# Varying a minibinder against a Sphingomonas response regulator

The target is a response regulator transcription factor from Sphingomonas.

Target sequence: MTTPPSILVVDDHPICAAALSMASRAVDGEAVVTTVSTMTEVETALRERRFDLVLLDLMLPDVNGLSGLAMVRSLSSATPVAIVSGRDDMTTIRQGRGLGAKGFISKSAEIDEMIAAIRVILAGGQWFPDAAMADGAGTEHEDLARRLGELSTAQLRVLRAIAGGQQNKQIAYELGLAEPTIKSHLAAIFRKLAVGNRTQAVLAFQALEARGDETP

Starting minibinder: PSKVEESIIELKQFRRIFEKTFKIVLKAAAESGDEERAKRIIKAFLETFEEQFPRLLEHITKFLLSN

Modelled complex:
């Protein structure tokens, strides 16, 4: 490889961020490694430059669970993303794959496994447990994860805000948008998620956050 | 375990990660066949440690002083 890879490490826990950063350097000693700790920083980094891999922790201060993956995929659909998580729940891993993740790395993995995963994914492969790759694993939750992955970044922000209990006026104020624009986003969200109302959309989003939020 | 003991466990994990990854990096540098490339490889790894140190310091300090 004549151009070193650029890797974005997303984790707010210092030991895990260090482990992923050092593993990335062990894969390619000339790799450019950028470490951020919030989804806001991820958005800034992805808008400013391109990355060959994103290593994404599901536990961030400003977003929970697989909603973070959905946001990253919306911002950069061509960039491979590997989930980093303290849990290996198969439903969460399968939903992450359905949202387009290229791999899953356990936070309890030995550093040699982290190195192997990064190398495989940078080479265009995938890194999942065999059980998560099985055919016929499609469920209503996997279909919903796919639909959530089709939302724009703006739509995901609105959906997250309504799931947090905010009113349309509050959301409009916080996002710097007109209230009719929020209503338009909600209509599009309901259509894309194939739900009939705000409550159903909130329940769908909360199910996705619950899958990535169960850590010890 | 006490907060001191838990902090030592975390530091031992970090040391093991550092040793394993640096060994791989040093082997790659040795095999590069180019002094300037070897320097770049080693420097980049050491800069990764430097970038993480303030975060580790803050993390350990907050944990030790938490109630």
């Amino acid at each position: 490889m004549t151009t070193p890879p650029s890797i974005l490490v997303v984790d707010d826990h210092p030991i895990c961020a260090a482990a992923l950063s050092m593993a990335s350097r062990a894969v390619d000693g000339e790799a450019v490694v950028t470490t951020v700790s919030t989804m806001t920083e991820v958005e800034t980094a992805l808008r400013e430059r391109r990355f060959d891999l994103v290593l994404l922790d599901l536990m961030l201060p400003d977003v929970n669970g697989l909603s973070g993956l959905a946001m990253v995929r919306s911002l950069s659909s061509a960039t491979p993303v590997a989930i980093v998580s303290g849990r290996d729940d198969m439903t969460t891993i399968r939903q992450g794959r359905g949202l387009g993740a290229k791999g899953f790395i356990s936070k309890s993995a030995e550093i040699d496994e982290m190195i192997a995963a990064i190398r495989v994914i940078l080479a265009g492969g995938q890194w999942f447990p065999d059980a998560a790759m099985a055919d016929g694993a499609g469920t209503e939750h996997e279909d919903l994860a796919r639909r959530l992955g089709e939302l724009s970044t703006a739509q995901l922000r609105v959906l997250r805000a309504i799931a947090g209990g905010q009113q349309n006026k509050q959301i409009a104020y916080e996002l710097g948008l007109a209230e009719p624009t929020i209503k338009s986003h909600l209509a599009a969200i309901f259509r894309k998620l194939a739900v009939g109302n705000r409550t159903q959309a909130v329940l769908a989003f909360q199910a996705l956050e619950a899958r990535g939020d169960e850590t010890p | 375990p006490s907060k001191v003991e838990e902090s030592i466990i975390e530091l031992k994990q970090f040391r093991r990660i550092f040793e394993k990854t640096f060994k791989i990096v040093l082997k790659a540098a040795a095999e590069s066949g180019d002094e300037e490339r070897a320097k770049r490889i080693i420097k980049a790894f050491l800069e990764t440690f430097e970038e993480q140190f303030p975060r580790l310091l803050e993390h350990i300090t907050k944990f030790l002083l938490s109630n």

Every structure and every effect on binding described here is a computer prediction, not a measurement.

## The helix faces around target Met22

The first candidate is Phe45Asp/Leu56His, in the binder's second helix. Phe45 rests against the target's Met22 and Arg25, and Leu56 against its Pro14 and Ile15. This variant is predicted to engage the target less strongly than the parent sequence does, and is dropped. It has no reliable modelled pose. Putting polar groups on two greasy contacts is a plausible cause, though the changes cannot be separated here.

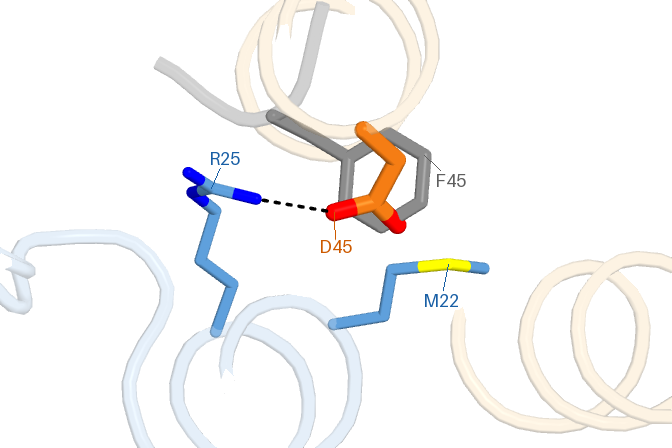
Phe45Asp beside target Met22 and Arg25, with the old side chain in gray, the new one in orange and target residues in blue. Only one of the repeated predictions is pictured each time, with dashes for its possible hydrogen bonds; only those that persist from model to model count as bonds in the text.

Binder Ala44 touches target Arg25 and hydrogen-bonds to it through the backbone. If we introduce Ala44Gly, the prediction is tighter binding, so this becomes the parent sequence. Glycine only grazes Arg25, and the contacts do not explain the gain.

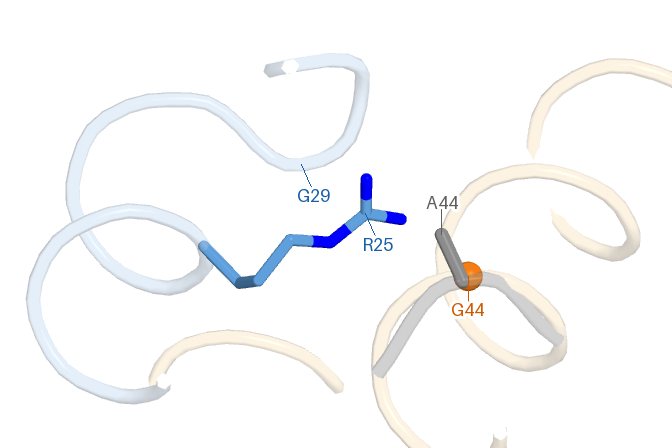
Ala44Gly with target Arg25 and Gly29.

Binder Phe14 lies against target Ile15, Ala18 and Met22, while binder Phe49 just brushes Met22. My read on Phe14Val/Phe49Asp: probably a large loss in predicted affinity. The candidate cannot be placed with confidence and is discarded. Valine may cover too little of the nonpolar patch, aspartate may bring a charge too close to it, or both.

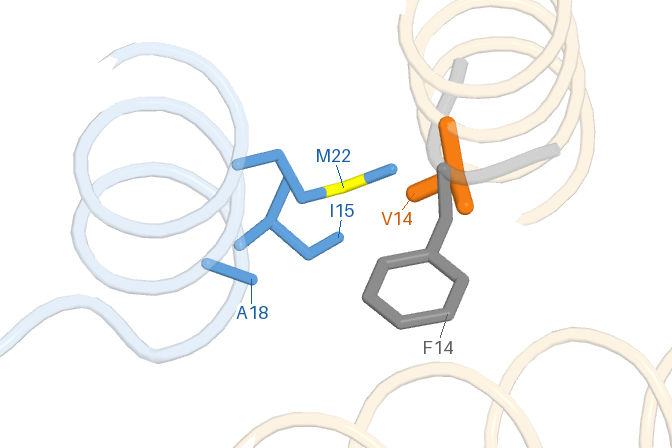
Phe14Val with target Ile15, Ala18 and Met22.

Phe22Leu/Phe49Ala replaces the binder's Phe22, which has no lasting target contact, and its Phe49, at the fringe of target Met22. Here, computed binding improves greatly, and both changes are kept. Leu22 still makes no lasting contact and Ala49 still only brushes Met22, but binder Gln52 now meets target Ser21 and hydrogen-bonds to target Thr35. Removing bulk may let the helices settle differently, though neither change can take the credit alone.

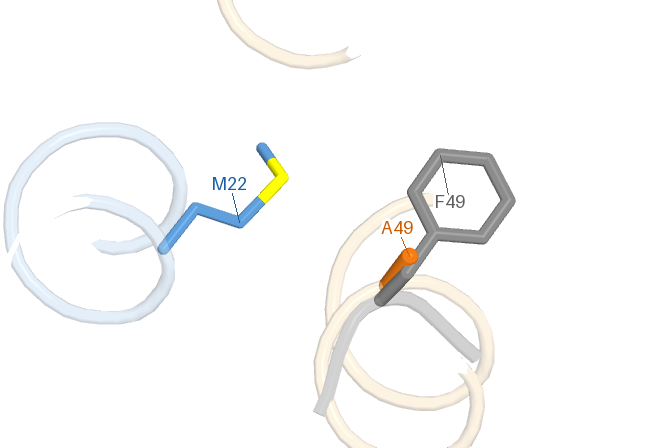
Phe49Ala with target Met22.

Phe18His alters a ring on the binder's first helix that presses on target Met22. The variant is predicted to engage the target far less strongly than the parent sequence, so Phe18 stays. No dependable pose emerges. Histidine is smaller and more polar, and is probably a poor partner for methionine's oily side chain.

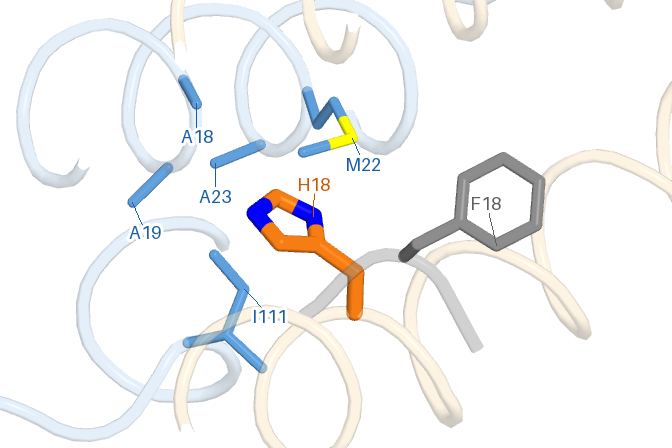
Phe18His laid onto the parent sequence's pose, with target Ala18, Ala19, Met22, Ala23 and Ile111.

## Beside target Ile15 and Met22

Binder Glu10 skims target His13 and Ile15, and binder Pro54 has no persistent target contact. With Glu10Leu/Pro54Asn, what we see is tighter modelled binding, and the pair joins the parent sequence. Leu10 settles against Ile15, and binder Gln52 adds a hydrogen bond to target Ser21. Meanwhile, binder Phe14 leaves Ile15, and binder Ile17 leaves target Ile111. Leucine suits a nonpolar neighbor, and removing a proline may steady the second helix, so either change could contribute.

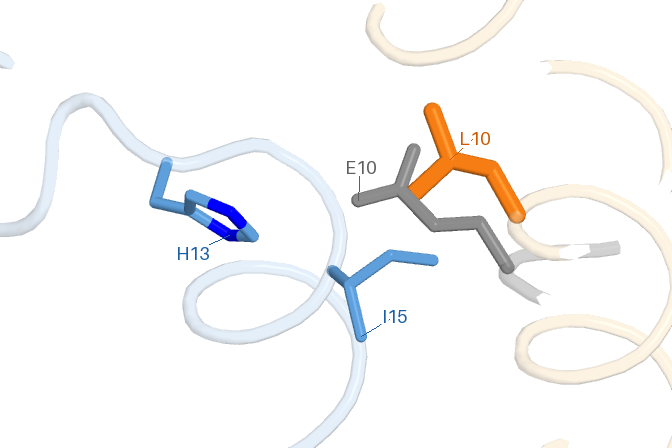
Glu10Leu with target His13 and Ile15.

Ala49Lys puts a long, charged side chain where the binder's alanine only just reaches target Met22. My read is a probable large drop in predicted affinity, so Ala49 remains. There is no trustworthy pose to inspect, but lysine may be too bulky or too hard to bury here. A dislike of charge would also fit the earlier candidate carrying Asp49.

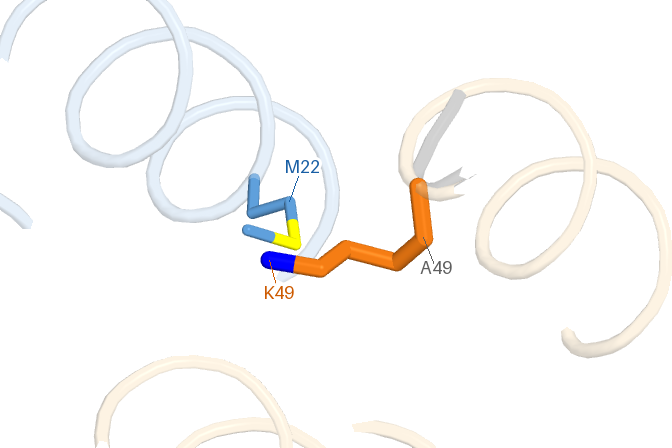
Ala49Lys laid onto the parent sequence's pose, with target Met22.

Leu10Glu/Phe63Arg restores glutamate where binder Leu10 leans on target Ile15, and replaces binder Phe63, which has no regular target partner. As a result, predicted binding roughly holds, and the parent sequence is retained. Glu10 makes only glancing contact with Ile15, and Arg63 finds no regular partner either. This suggests that Leu10 is not essential, unless Arg63 makes up for its loss.

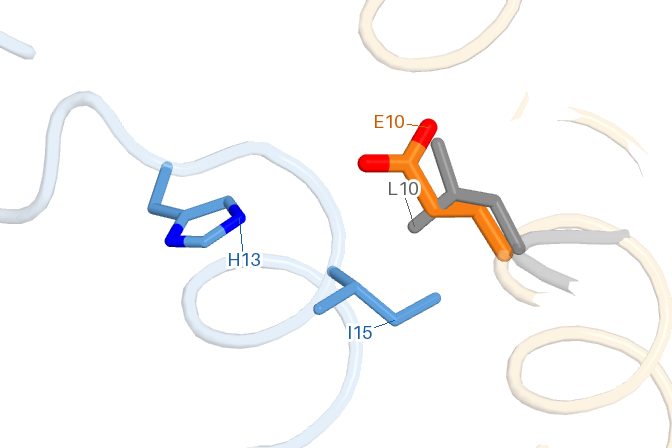
Leu10Glu with target His13 and Ile15.

## Around the target's Gly29 and Glu30 loop

Ile41Ala shortens a binder side chain that sits against target Gly29. The variant is expected to engage the target about as strongly as the parent sequence, and is not adopted. Alanine still reaches Gly29, although binder Ile24 loses touch with target Ala26. This contact apparently does not need a large side chain.

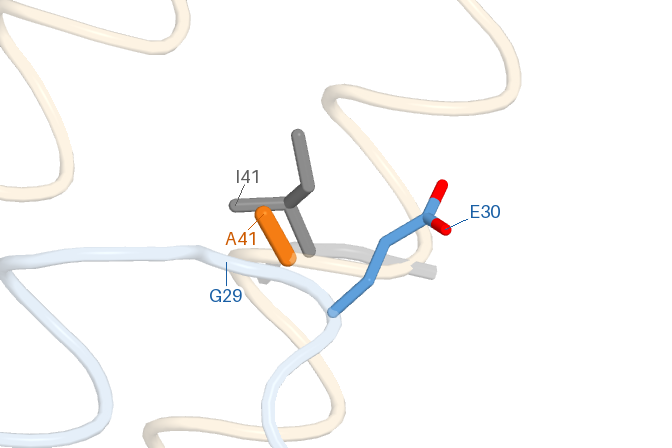
Ile41Ala with target Gly29 and Glu30.

Binder Val25 touches target Ala26, and binder Arg37 forms a salt bridge with target Glu30. If we introduce Val25Met/Arg37Thr, we get looser predicted binding, and the pair is set aside. Met25 reaches both Arg25 and Ala26 on the target, but Thr37 scarcely meets Glu30, and binder Phe45 comes off Arg25. The lost charge pair is a likely cost, though crowding by methionine could matter too.

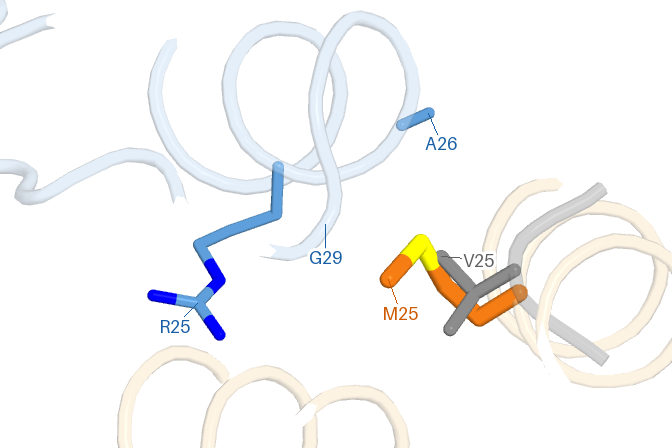
Val25Met with target Arg25, Ala26 and Gly29.

## Along the target helix from Pro14 to Arg25

Binder Phe14 now covers target Ala18 and Met22, while binder Leu56 covers target Pro14 and Ile15. My read on Phe14Tyr/Leu56Pro: probably a steep loss in computed affinity. Neither change is kept, and the bound arrangement is uncertain. Proline could distort the second helix, and tyrosine's hydroxyl could be awkward on a nonpolar surface.

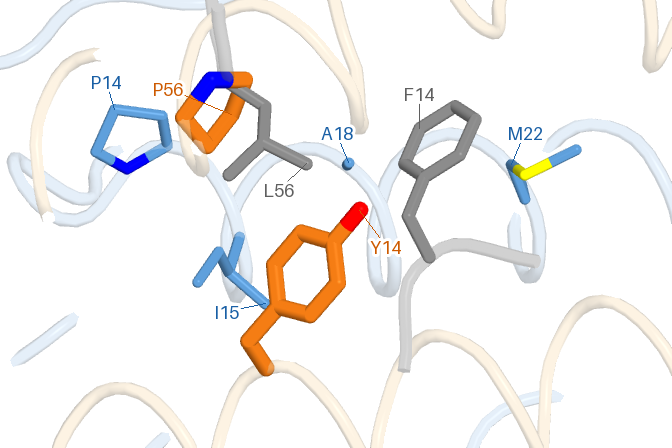
Leu56Pro and Phe14Tyr with target Pro14, Ile15, Ala18 and Met22.

Thr48Ala trims a binder residue nestled against target Ser21 and Arg25. In this case modelled binding worsens, so threonine stays. Ala48 hardly reaches Arg25, binder Phe45 loses its contact with that arginine, and binder Gln52 loses its hydrogen bonds to target Ser21 and Thr35. Threonine seems to support its neighbors as well as making contacts of its own.

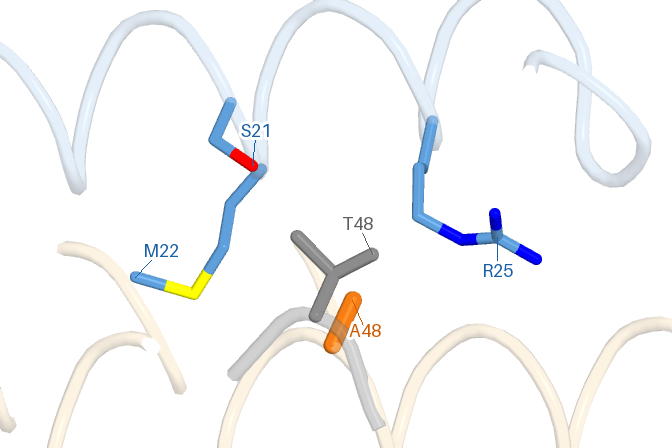
Thr48Ala with target Ser21, Met22 and Arg25.

Thr48Ser/Ser66Glu removes just a methyl group from that threonine beside target Ser21 and Arg25, and changes a binder loop residue with no sustained target contact. The variant is predicted to engage the target less strongly than the parent sequence and is dropped. Ser48 hydrogen-bonds to Ser21, but binder Gln52 no longer does, and Glu66 gains no steady partner. Together with the alanine result, this suggests that threonine's branched shape matters, although Glu66 may share the blame.

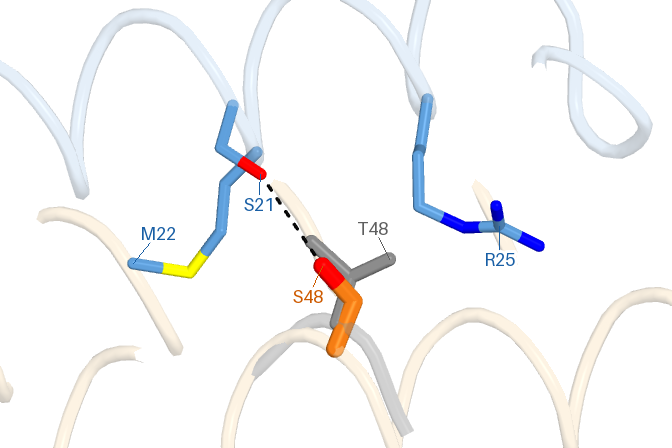
Thr48Ser with target Ser21, Met22 and Arg25.

Binder Phe45 spans target Met22 and Arg25. If we introduce Phe45Asp alone, the prediction is much looser binding, and the parent sequence stands. No convincing pose is found. Aspartate could in principle pair with arginine, but the site appears to prefer a broad ring lying over methionine and the arginine's carbon chain.

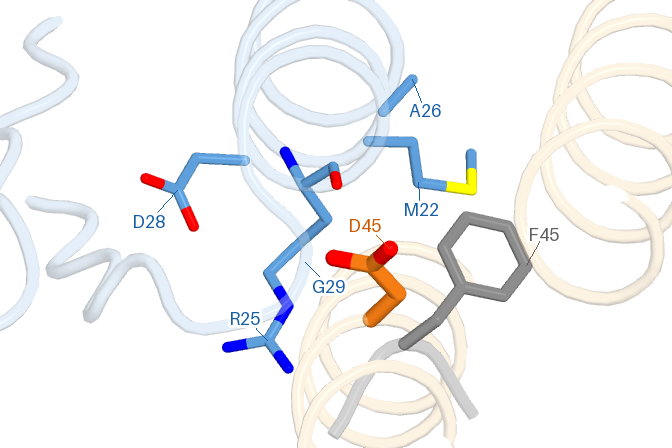
Phe45Asp laid onto the parent sequence's pose, with target Met22, Arg25, Ala26, Asp28 and Gly29.

Leu10Arg/Phe45Gly puts a charge at the binder's contact with target Ile15 and removes the ring over target Met22 and Arg25. I read this as a likely large loss in predicted affinity, and the pair is discarded. Arg10 only skims Ile15, and Gly45 only skims Arg25. Binder Thr48 picks up Met22, but binder Phe18 loses it, and binder Val25 parts from target Ala26. Given the Phe45Asp result, the missing ring is the stronger suspect, though this pair does not isolate it.

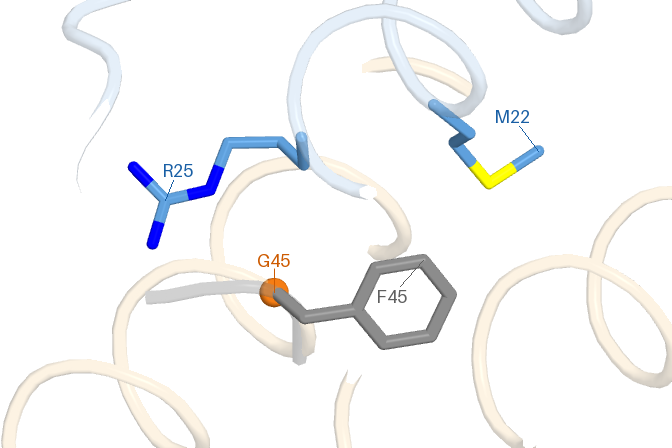
Phe45Gly with target Met22 and Arg25.

## The contact at target Ile111

Lys20Thr shortens a binder side chain that lies along target Ile111. Here, computed binding stays about level, and the parent sequence keeps its lysine. Threonine also touches Ile111, which suggests that neither length nor positive charge is required.

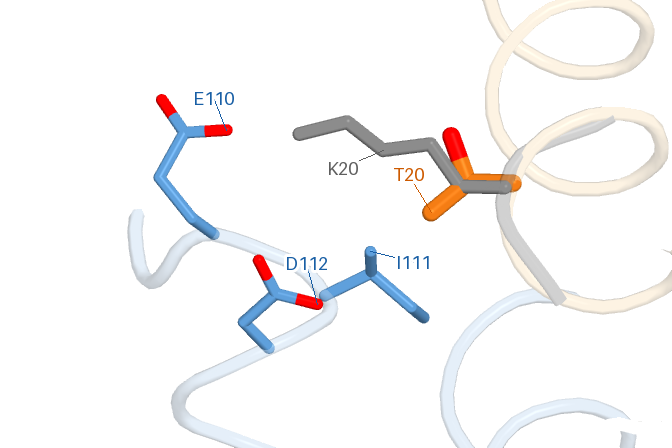
Lys20Thr with target Glu110, Ile111 and Asp112.

## The interface as a whole

The best design carries Glu10Leu/Phe22Leu/Ala44Gly/Phe49Ala/Pro54Asn. It is predicted to bind far better than the starting sequence, with a confidently modelled interface.

Its sequence: PSKVEESIILLKQFRRIFEKTLKIVLKAAAESGDEERAKRIIKGFLETAEEQFNRLLEHITKFLLSN

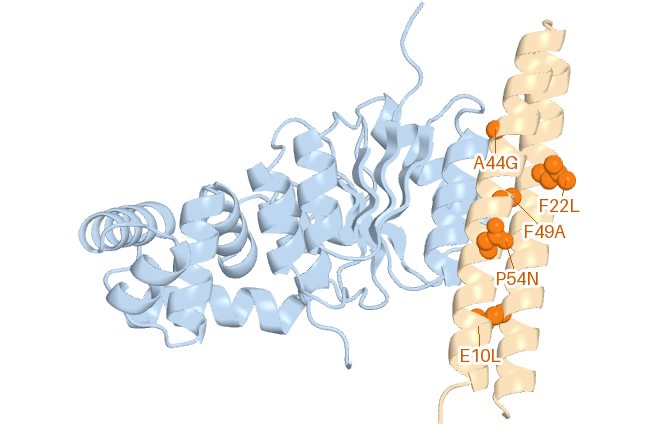
The whole final complex, with the target in pale blue, the binder in pale orange and side chains that differ from the start as orange spheres.

The predictions favor a nonpolar face wrapped around target Met22. Binder Phe18 and Phe45 have the clearest support, since a single polar replacement at either is very costly. Binder Phe14 and Leu56 extend that face toward target Ala18, Ile15 and Pro14, although they were changed only in pairs.

Beside this core, the predictions favor threonine at binder position 48, with Gln52 hydrogen-bonding to target Ser21 and Thr35. Binder Arg37 and Arg40 pair with target Glu30, and the Arg37 bridge looks worth keeping. Small residues do well at binder positions 44 and 49: glycine at the first, and alanine, introduced alongside Leu22, at the second. Binder positions 20 and 41 accept shorter side chains, and position 10 appears to accept leucine or glutamate.

The changes to avoid, as predicted, are polar replacements for the binder's Phe18 or Phe45, charge at its position 49, trimming its Thr48 and, more tentatively, proline within its second helix.